A minibinder against an RlpA-like double-psi beta-barrel protein

The surface that this binder covers is built from loops, strands and short helical stretches, where tyrosines and small nonpolar side chains lie among charged groups and exposed backbone. It belongs to an RlpA-like double-psi beta-barrel domain-containing protein from Hypocreales, and the sequence shown may be one domain of it.

Target sequence: MLFTTLIAALPLALAAPVEQLASRSSGTATYYNPGVGMAACDGVVHPDDTLVAAVSMSYDTSVVCNQKVTVTGPAGSVVVTVVDRCQACDATHIDLSPAAFQAAVGDLGVGKSTVDWAL

The starting design is a helical minibinder of 66 residues: GKESYTLDDFIYLRDVLNEIQIDLLRKGKEKEYPSFKNYREMFDYYKDYLSEEKREFFEDMLDYIQ

A model of the two together, with the target as the first chain:
């Protein structure tokens, strides 16, 4: 009765869900100074050490504002809140607070990095 | 100058200045990432890297809301 080998295969099937990462929205991360002025989503000045982001003008503000986004880069993953708009950004570009950039990418001196993120 | 300015105009200023900031850091001409309390501080820090046209436009914008 070798049906027990099929049961053992069930644990191996649990190793398959890398497909959650298959929606890999690869893009560019840069950083900005949210602390210099009011954010478009909420009219609030967000300090540079908060985990916030700006995204492309191409997104509908009423849809993207206040959403949480996971950004995964060379240094790890960070969750940011979308609070602002970025005029220089295409749809795959995310502009991170300095704190968020350091958490996902690393040293600010690198300037920009490839990251995975999606709305 | 414009008769009035929008939040999008300030976001454009930030985008322009941020491009300069990142370029300087990547070239090793800026040792640390500066922080700023407001748009005027950030503009004054980087304004000499702007074209004369952009410098005048943003100077006028910042003077308008002071």
């Amino acid at each position: 009765m070798l049906f027990t080998t099929l049961i053992a295969a069930l644990p191996l099937a649990l190793a398959a869900p890398v497909e959650q990462l298959a929606s890999r929205s690869s893009g560019t991360a840069t950083y900005y100074n949210p602390g210099v002025g009011m954010a478009a989503c909420d009219g609030v000045v967000h300090p540079d050490d908060t985990l916030v982001a700006a995204v492309s003008m191409s997104y509908d503000t009423s849809v993207v504002c206040n959403q949480k986004v996971t950004v995964t880069g060379p240094a790890g993953s960070v969750v940011v809140t979308v609070v602002d708009r970025c005029q220089a950004c295409d749809a795959t570009h995310i502009d991170l607070s300095p704190a968020a950039f350091q958490a996902a990418v690393g040293d600010l001196g690198v300037g920009k990095s490839t990251v995975d993120w999606a709305l | 100058g414009k008769e009035s300015y929008t939040l999008d105009d300030f976001i454009y200023l930030r985008d322009v200045l941020n491009e300069i900031q990142i370029d300087l850091l990547r070239k090793g001409k800026e040792k640390e990432y500066p922080s700023f309390k407001n748009y005027r501080e950030m503009f004054d820090y980087y304004k000499d890297y702007l074209s004369e046209e952009k410098r005048e436009f943003f100077e006028d914008m910042l003077d308008y809301i002071q």

All structures and outcomes here are computed, and none has been measured. Each candidate is made from the working design, the best so far, and compared with it.

The first candidate changes leucine 13 to methionine and glutamine 21 to glutamate, both in the binder's first helix. Leu13 has no steady target contact, while Gln21 hydrogen-bonds to target Asn33. The pair appears to improve predicted binding. Glu21 keeps that bond, and now also packs against target Tyr31 and hydrogen-bonds to it, while Met13 remains uninvolved. A carboxylate is a good hydrogen-bond acceptor, which may explain the gain, but neither substitution is tested alone. Both enter the working design.

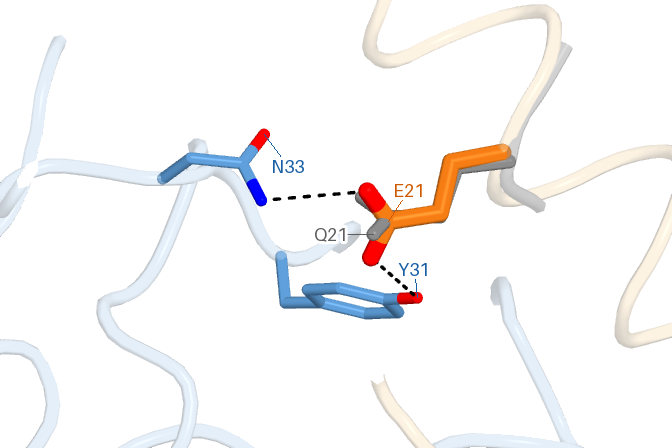
Glutamine 21 to glutamate beside target Tyr31 and Asn33, with the old side chain gray, the new one orange and the target's residues blue. Here and below, any dashes link polar atoms that lie close in one sampled model; the text counts only contacts that most of the models share.

The next candidate changes asparagine 18 to isoleucine. From the first helix, Asn18 lies against target Tyr32 and hydrogen-bonds to the target's Tyr31 backbone and Asn33. The substitution is worth a look, because it greatly impairs predicted binding. The binder can no longer be placed reliably, plausibly because a branched hydrocarbon cannot supply the amide's hydrogen bonds.

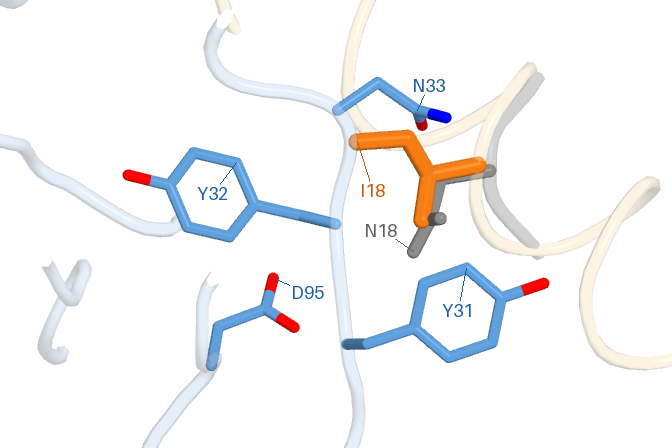
Asparagine 18 to isoleucine, laid onto the earlier pose, with target Tyr31, Tyr32, Asn33 and Asp95.

Tyrosine 39 to tryptophan enlarges a ring in the second helix that rests on target Val36 and Gly37. Predicted binding strength seems lower than for the working design. Trp39 keeps both contacts and makes a backbone hydrogen bond with Val36, but binder Glu21 loses hold of target Tyr31. The larger ring may shift how the binder sits.

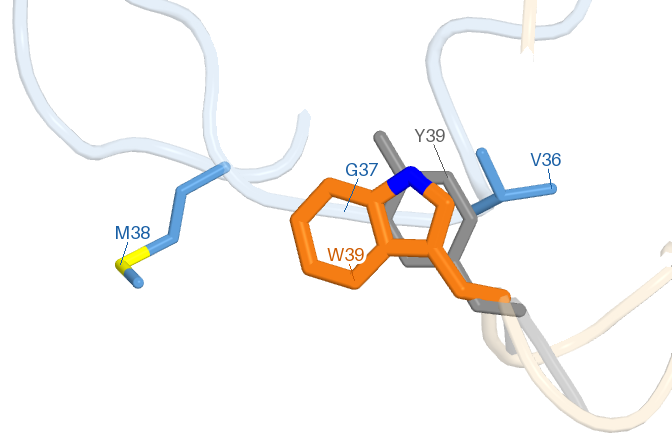
Tyrosine 39 to tryptophan, with target Val36, Gly37 and Met38.

Tyrosine 39 to lysine puts a flexible, charged chain at the same contact with target Val36 and Gly37. It appears to impair modelled binding severely, and no dependable bound arrangement emerges. Together with the tryptophan result, this suggests that the nonpolar patch prefers an uncharged ring of moderate size.

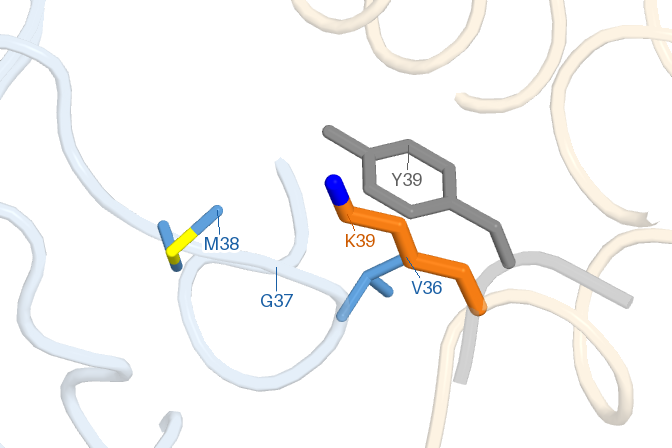
Tyrosine 39 to lysine, with target Val36, Gly37 and Met38.

Asparagine 38 to aspartate alters a binder loop residue that only grazes target Val36. The substitution leaves predicted binding about where it was. Asp38 is just as peripheral, so its charge probably meets little of the target. The working design keeps asparagine.

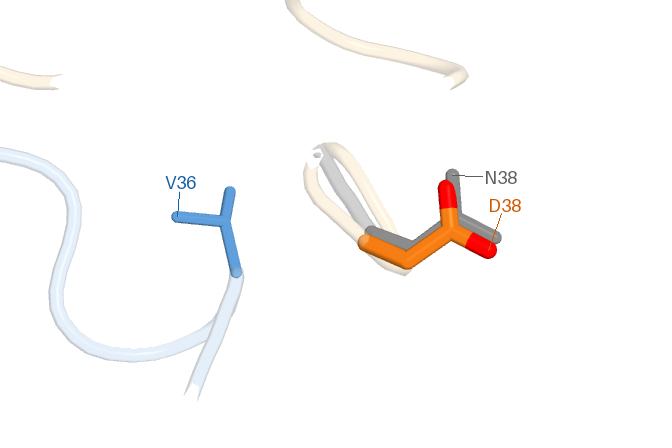
Asparagine 38 to aspartate, with target Val36.

Aspartate 8 to histidine and leucine 25 to tyrosine come together, at opposite ends of the first helix. Asp8 forms a salt bridge with target Arg85 and a backbone hydrogen bond to target Gln87, while Leu25 leans on target Tyr31. Computed binding strength seems far lower than for the working design, and the binder's placement becomes uncertain. Lost charge pairing or crowding by the new rings could be responsible, and this candidate cannot separate the two.

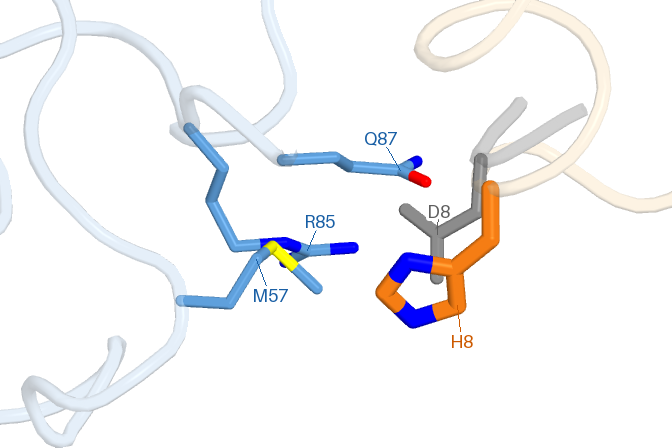
Aspartate 8 to histidine, laid onto the earlier pose, with target Met57, Arg85 and Gln87.

Leucine 25 to methionine changes that same neighbour of target Tyr31, this time alone. It appears to improve predicted binding. Met25 settles against target Leu108 and Gly109 instead, while binder Ile22 loses contact with target Thr30. A slender, flexible chain probably reaches this nonpolar patch more easily than branched leucine. Met25 joins the working design.

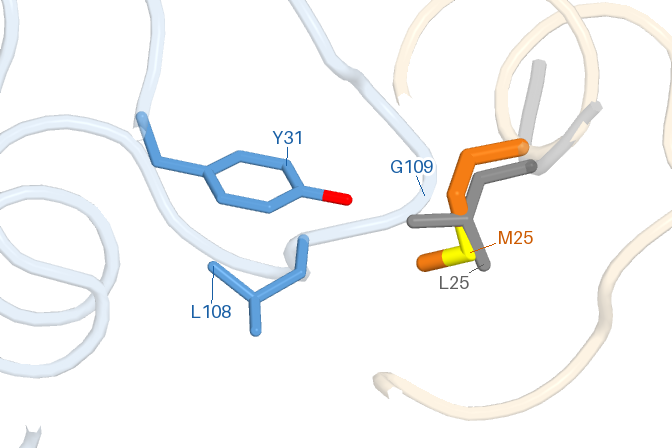
Leucine 25 to methionine, with target Tyr31, Leu108 and Gly109.

Proline 34 to valine replaces a binder loop residue with no lasting target contact. The substitution is of interest because it improves modelled binding. Val34 makes no steady contact either, but its neighbour Ser35 gains a hydrogen bond to target Asp48. Binder Ile22 also returns to target Thr30, although binder Glu21 loses its hydrogen bond to target Tyr31. Removing proline's constraint may let the loop fit more closely. Val34 is carried forward.

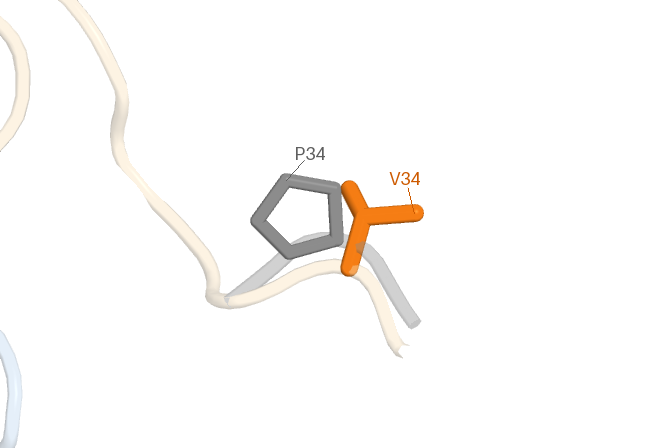
Proline 34 to valine, with no target residue near enough to be drawn.

Glutamate 21 to aspartate shortens a side chain that packs against target Tyr31 and hydrogen-bonds to target Asn33. Predicted binding strength seems level with the working design. Asp21 keeps the packing and bonds to Tyr31 in place of Asn33, apparently an even exchange. Glu21 stays.

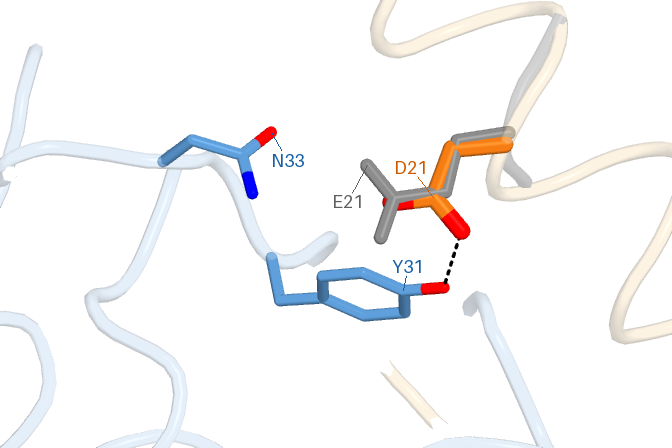
Glutamate 21 to aspartate, with target Tyr31 and Asn33.

Phenylalanine 43 to tyrosine and methionine 61 to leucine alter the second and third helices, at positions without steady target contact. The pair appears to have no real effect on predicted binding. The new residues also stay out of the interface, which likely explains the result, and neither is kept.

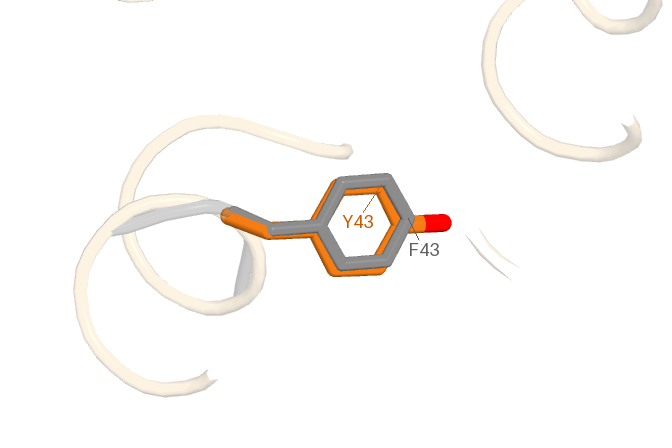
Phenylalanine 43 to tyrosine, with no target residue near enough to be drawn.

Another candidate combines aspartate 8 to glutamine with serine 35 to arginine. Asp8 engages target Arg85 and Gln87, and Ser35 hydrogen-bonds to target Asp48. The combination deserves attention because it sharply impairs computed binding. No trustworthy complex emerges, so the cause is unclear. Arginine could in principle pair with Asp48, but may be too long for a site that accommodates serine.

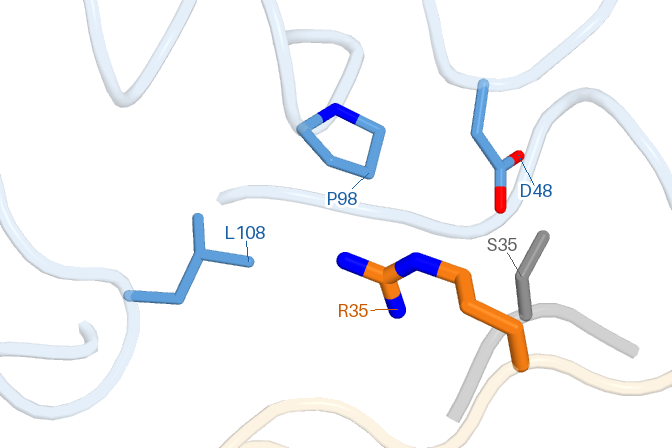
Serine 35 to arginine, laid onto the earlier pose, with target Asp48, Pro98 and Leu108.

Isoleucine 11 to valine trims a first-helix residue that sits against target Gln87. Modelled binding strength seems lower than for the working design. Val11 only brushes target Asp84, Arg85 and Gln87, suggesting that isoleucine's extra carbon is needed for close packing.

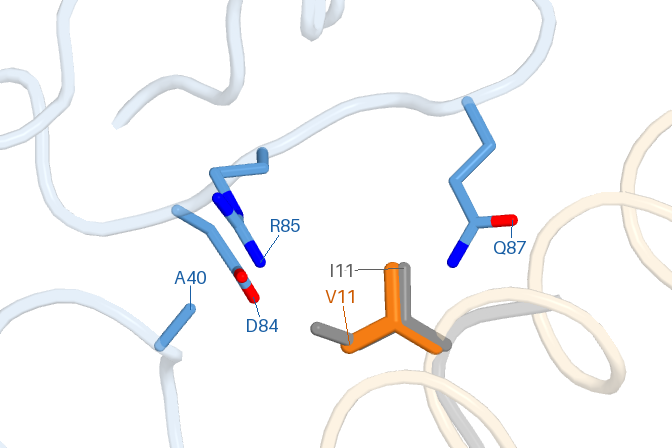
Isoleucine 11 to valine, with target Ala40, Asp84, Arg85 and Gln87.

Aspartate 15 to methionine and glutamate 21 to leucine make the first helix less polar. Asp15 hydrogen-bonds to the backbone of target Gln87 and Ala88, close to the like charge of target Asp95, while Glu21 touches target Tyr31 and Asn33. The pair appears to impair predicted binding greatly. Met15 lies against Gln87 and Ala88, and Leu21 against Tyr31, but their hydrogen bonds are gone. Packing and relief of charge repulsion apparently cannot repay that loss, though each substitution's share is unknown.

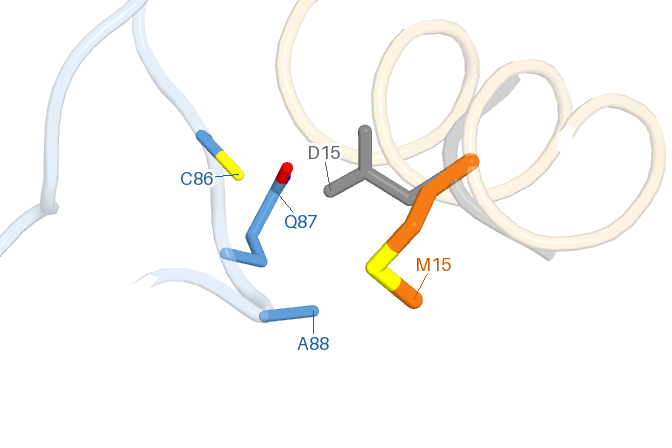
Aspartate 15 to methionine, with target Cys86, Gln87 and Ala88.

Aspartate 15 to valine and asparagine 18 to tyrosine replace residues that bond to the target's backbone, the former at Gln87 and Ala88 and the latter at Tyr31. This candidate is instructive because its predicted binding is much weaker. The binder finds no convincing position. Lost hydrogen bonds and the bulk of tyrosine are both plausible causes.

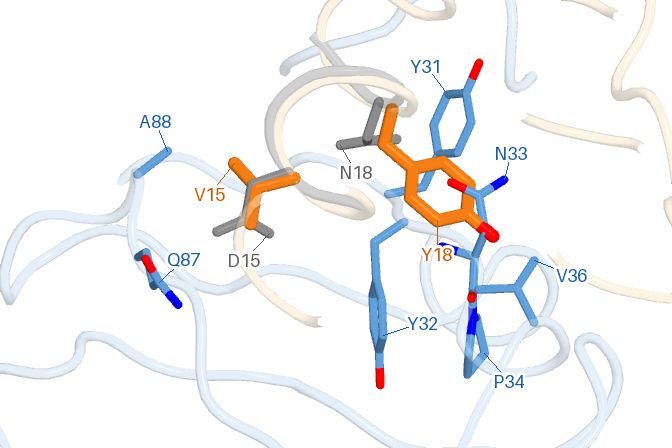
Asparagine 18 to tyrosine and aspartate 15 to valine, laid onto the earlier pose, with target residues including Tyr31, Tyr32, Asn33, Gln87 and Ala88.

Asparagine 18 to lysine offers a positive charge where the amide meets target Tyr31, Tyr32 and Asn33. Computed binding strength seems far below that of the working design. Lys18 still touches Tyr32, and gains a hydrogen bond to target Thr30 and a salt bridge with target Asp95. However, the bonds to the Tyr31 backbone and Asn33 disappear, and binder Leu7 leaves target Met38. As with isoleucine and tyrosine, the likely fault is that the replacement cannot reproduce the short amide's bonding geometry.

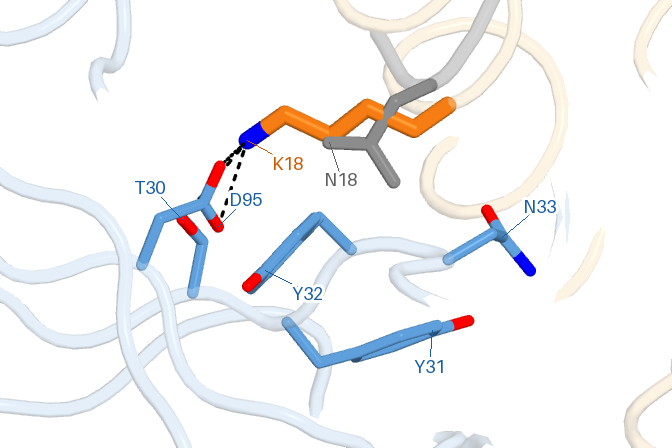
Asparagine 18 to lysine, with target Thr30, Tyr31, Tyr32, Asn33 and Asp95.

Aspartate 8 to isoleucine places a hydrocarbon at the position that engages target Arg85 and Gln87. It appears to leave predicted binding essentially unchanged, and Asp8 is retained. The salt bridge to Arg85 goes while the backbone bond to Gln87 survives, so the bridge seems dispensable. This shifts suspicion in the earlier pairs toward binder Tyr25 and Arg35, although histidine and glutamine at position 8 are never tested alone.

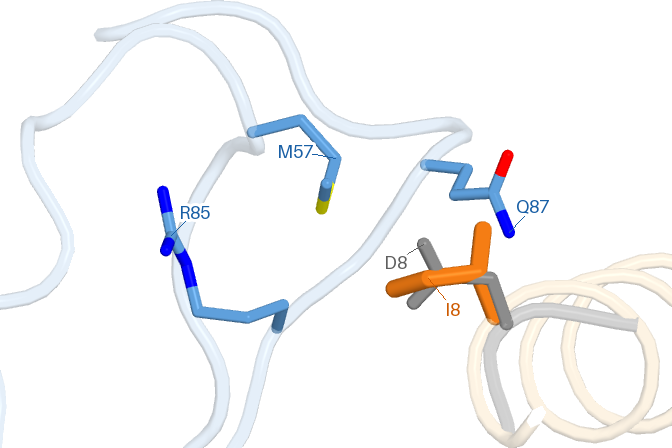
Aspartate 8 to isoleucine, with target Met57, Arg85 and Gln87.

Asparagine 38 to proline returns to the loop position that skims target Val36. The substitution merits a look because it severely impairs modelled binding. Pro38 has no steady target contact, and losses appear elsewhere: binder Asn18 no longer bonds to target Asn33, and binder Ile22 and Tyr33 lose their packing against target Thr30 and Asp48, respectively. Since aspartate is tolerated here, proline's restricted backbone probably distorts the loop.

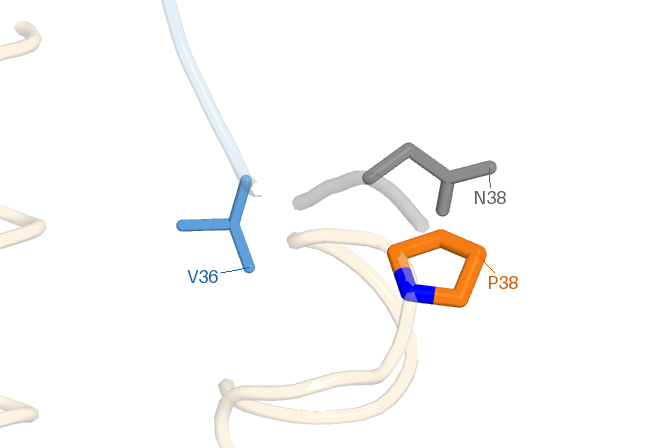
Asparagine 38 to proline, with target Val36.

Tyrosine 33 to glutamine alters a binder loop residue that nestles among target Tyr31, Asp48, Pro98 and Leu108 and hydrogen-bonds to target Asn33 and Asp48. Predicted binding strength seems lower than for the working design. Gln33 retains only the Leu108 contact. Binder Asn18, Glu21 and Met42 also lose their contacts with target Asn33, though Glu21 regains a bond to target Tyr31. Tyrosine likely suits this mixed site by supplying both a broad ring and a hydroxyl.

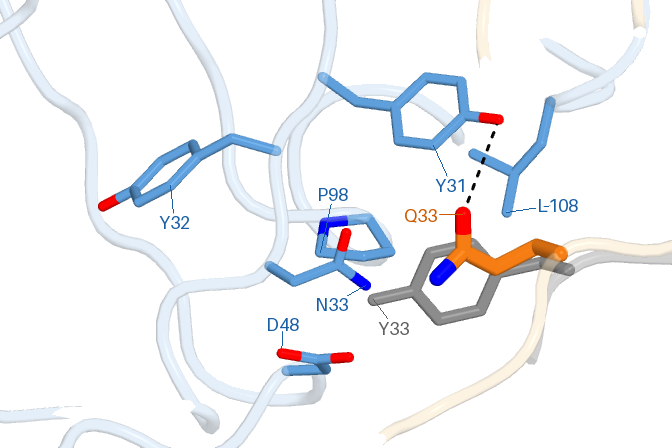
Tyrosine 33 to glutamine, with target Tyr31, Tyr32, Asn33, Asp48, Pro98 and Leu108.

Leucine 7 to isoleucine moves the branch point of a first-helix side chain resting on target Met38 and Ala40. It appears to make little difference to predicted binding. Ile7 only lightly touches target Met38, Ala39 and Ala40, so close packing here probably matters little. Leu7 stays.

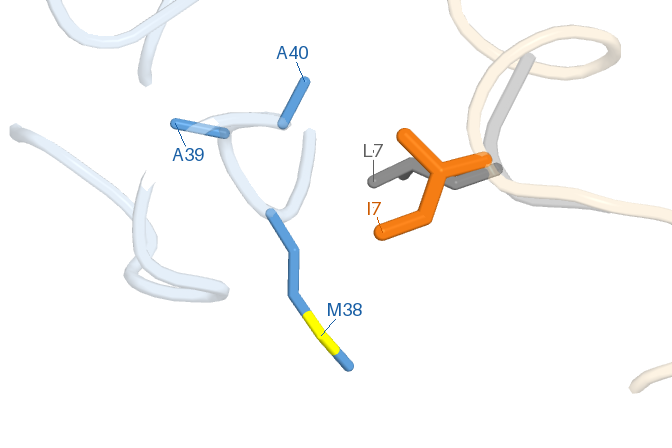
Leucine 7 to isoleucine, with target Met38, Ala39 and Ala40.

The best design overall carries Met13, Glu21, Met25 and Val34. It is predicted to bind far better than the starting design, with a confidently modelled interface.

Final sequence: GKESYTLDDFIYMRDVLNEIEIDLMRKGKEKEYVSFKNYREMFDYYKDYLSEEKREFFEDMLDYIQ

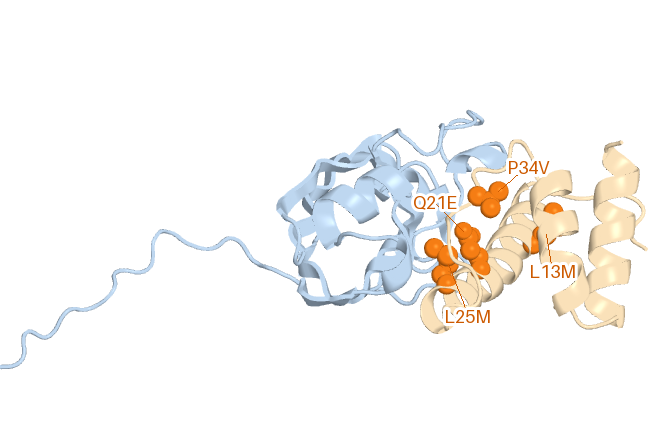
The whole final complex, with the target pale blue, the binder pale orange and the side chains that differ from the start as orange spheres.

For this target, the predictions favor a helix with short polar side chains at its centre: Asn18 against the target's Tyr31 backbone and Asn33 and, on the evidence of paired substitutions only, Asp15 against the backbone of target Gln87 and Ala88. Either acidic residue serves at binder position 21. Around this centre they favor well-fitted packing, with isoleucine at 11, methionine at 25 and tyrosines at 33 and 39. In the binder's loop, valine is preferred to proline at 34, perhaps because it lets Ser35 reach target Asp48. Binder Arg14, Ile22, Arg26 and Met42 also line the interface, but their preferences are untested.

Binder positions 7, 8, 43 and 61 each tolerate at least one alternative, and position 38 accepts aspartate. The predictions argue against proline at 38, a shorter chain at 11, loss of the ring at 33, and tryptophan or lysine at 39, and less certainly against bulky replacements at 25 and 35. Most consistently, they disfavor trading the central hydrogen bonds for nonpolar contact or a new salt bridge.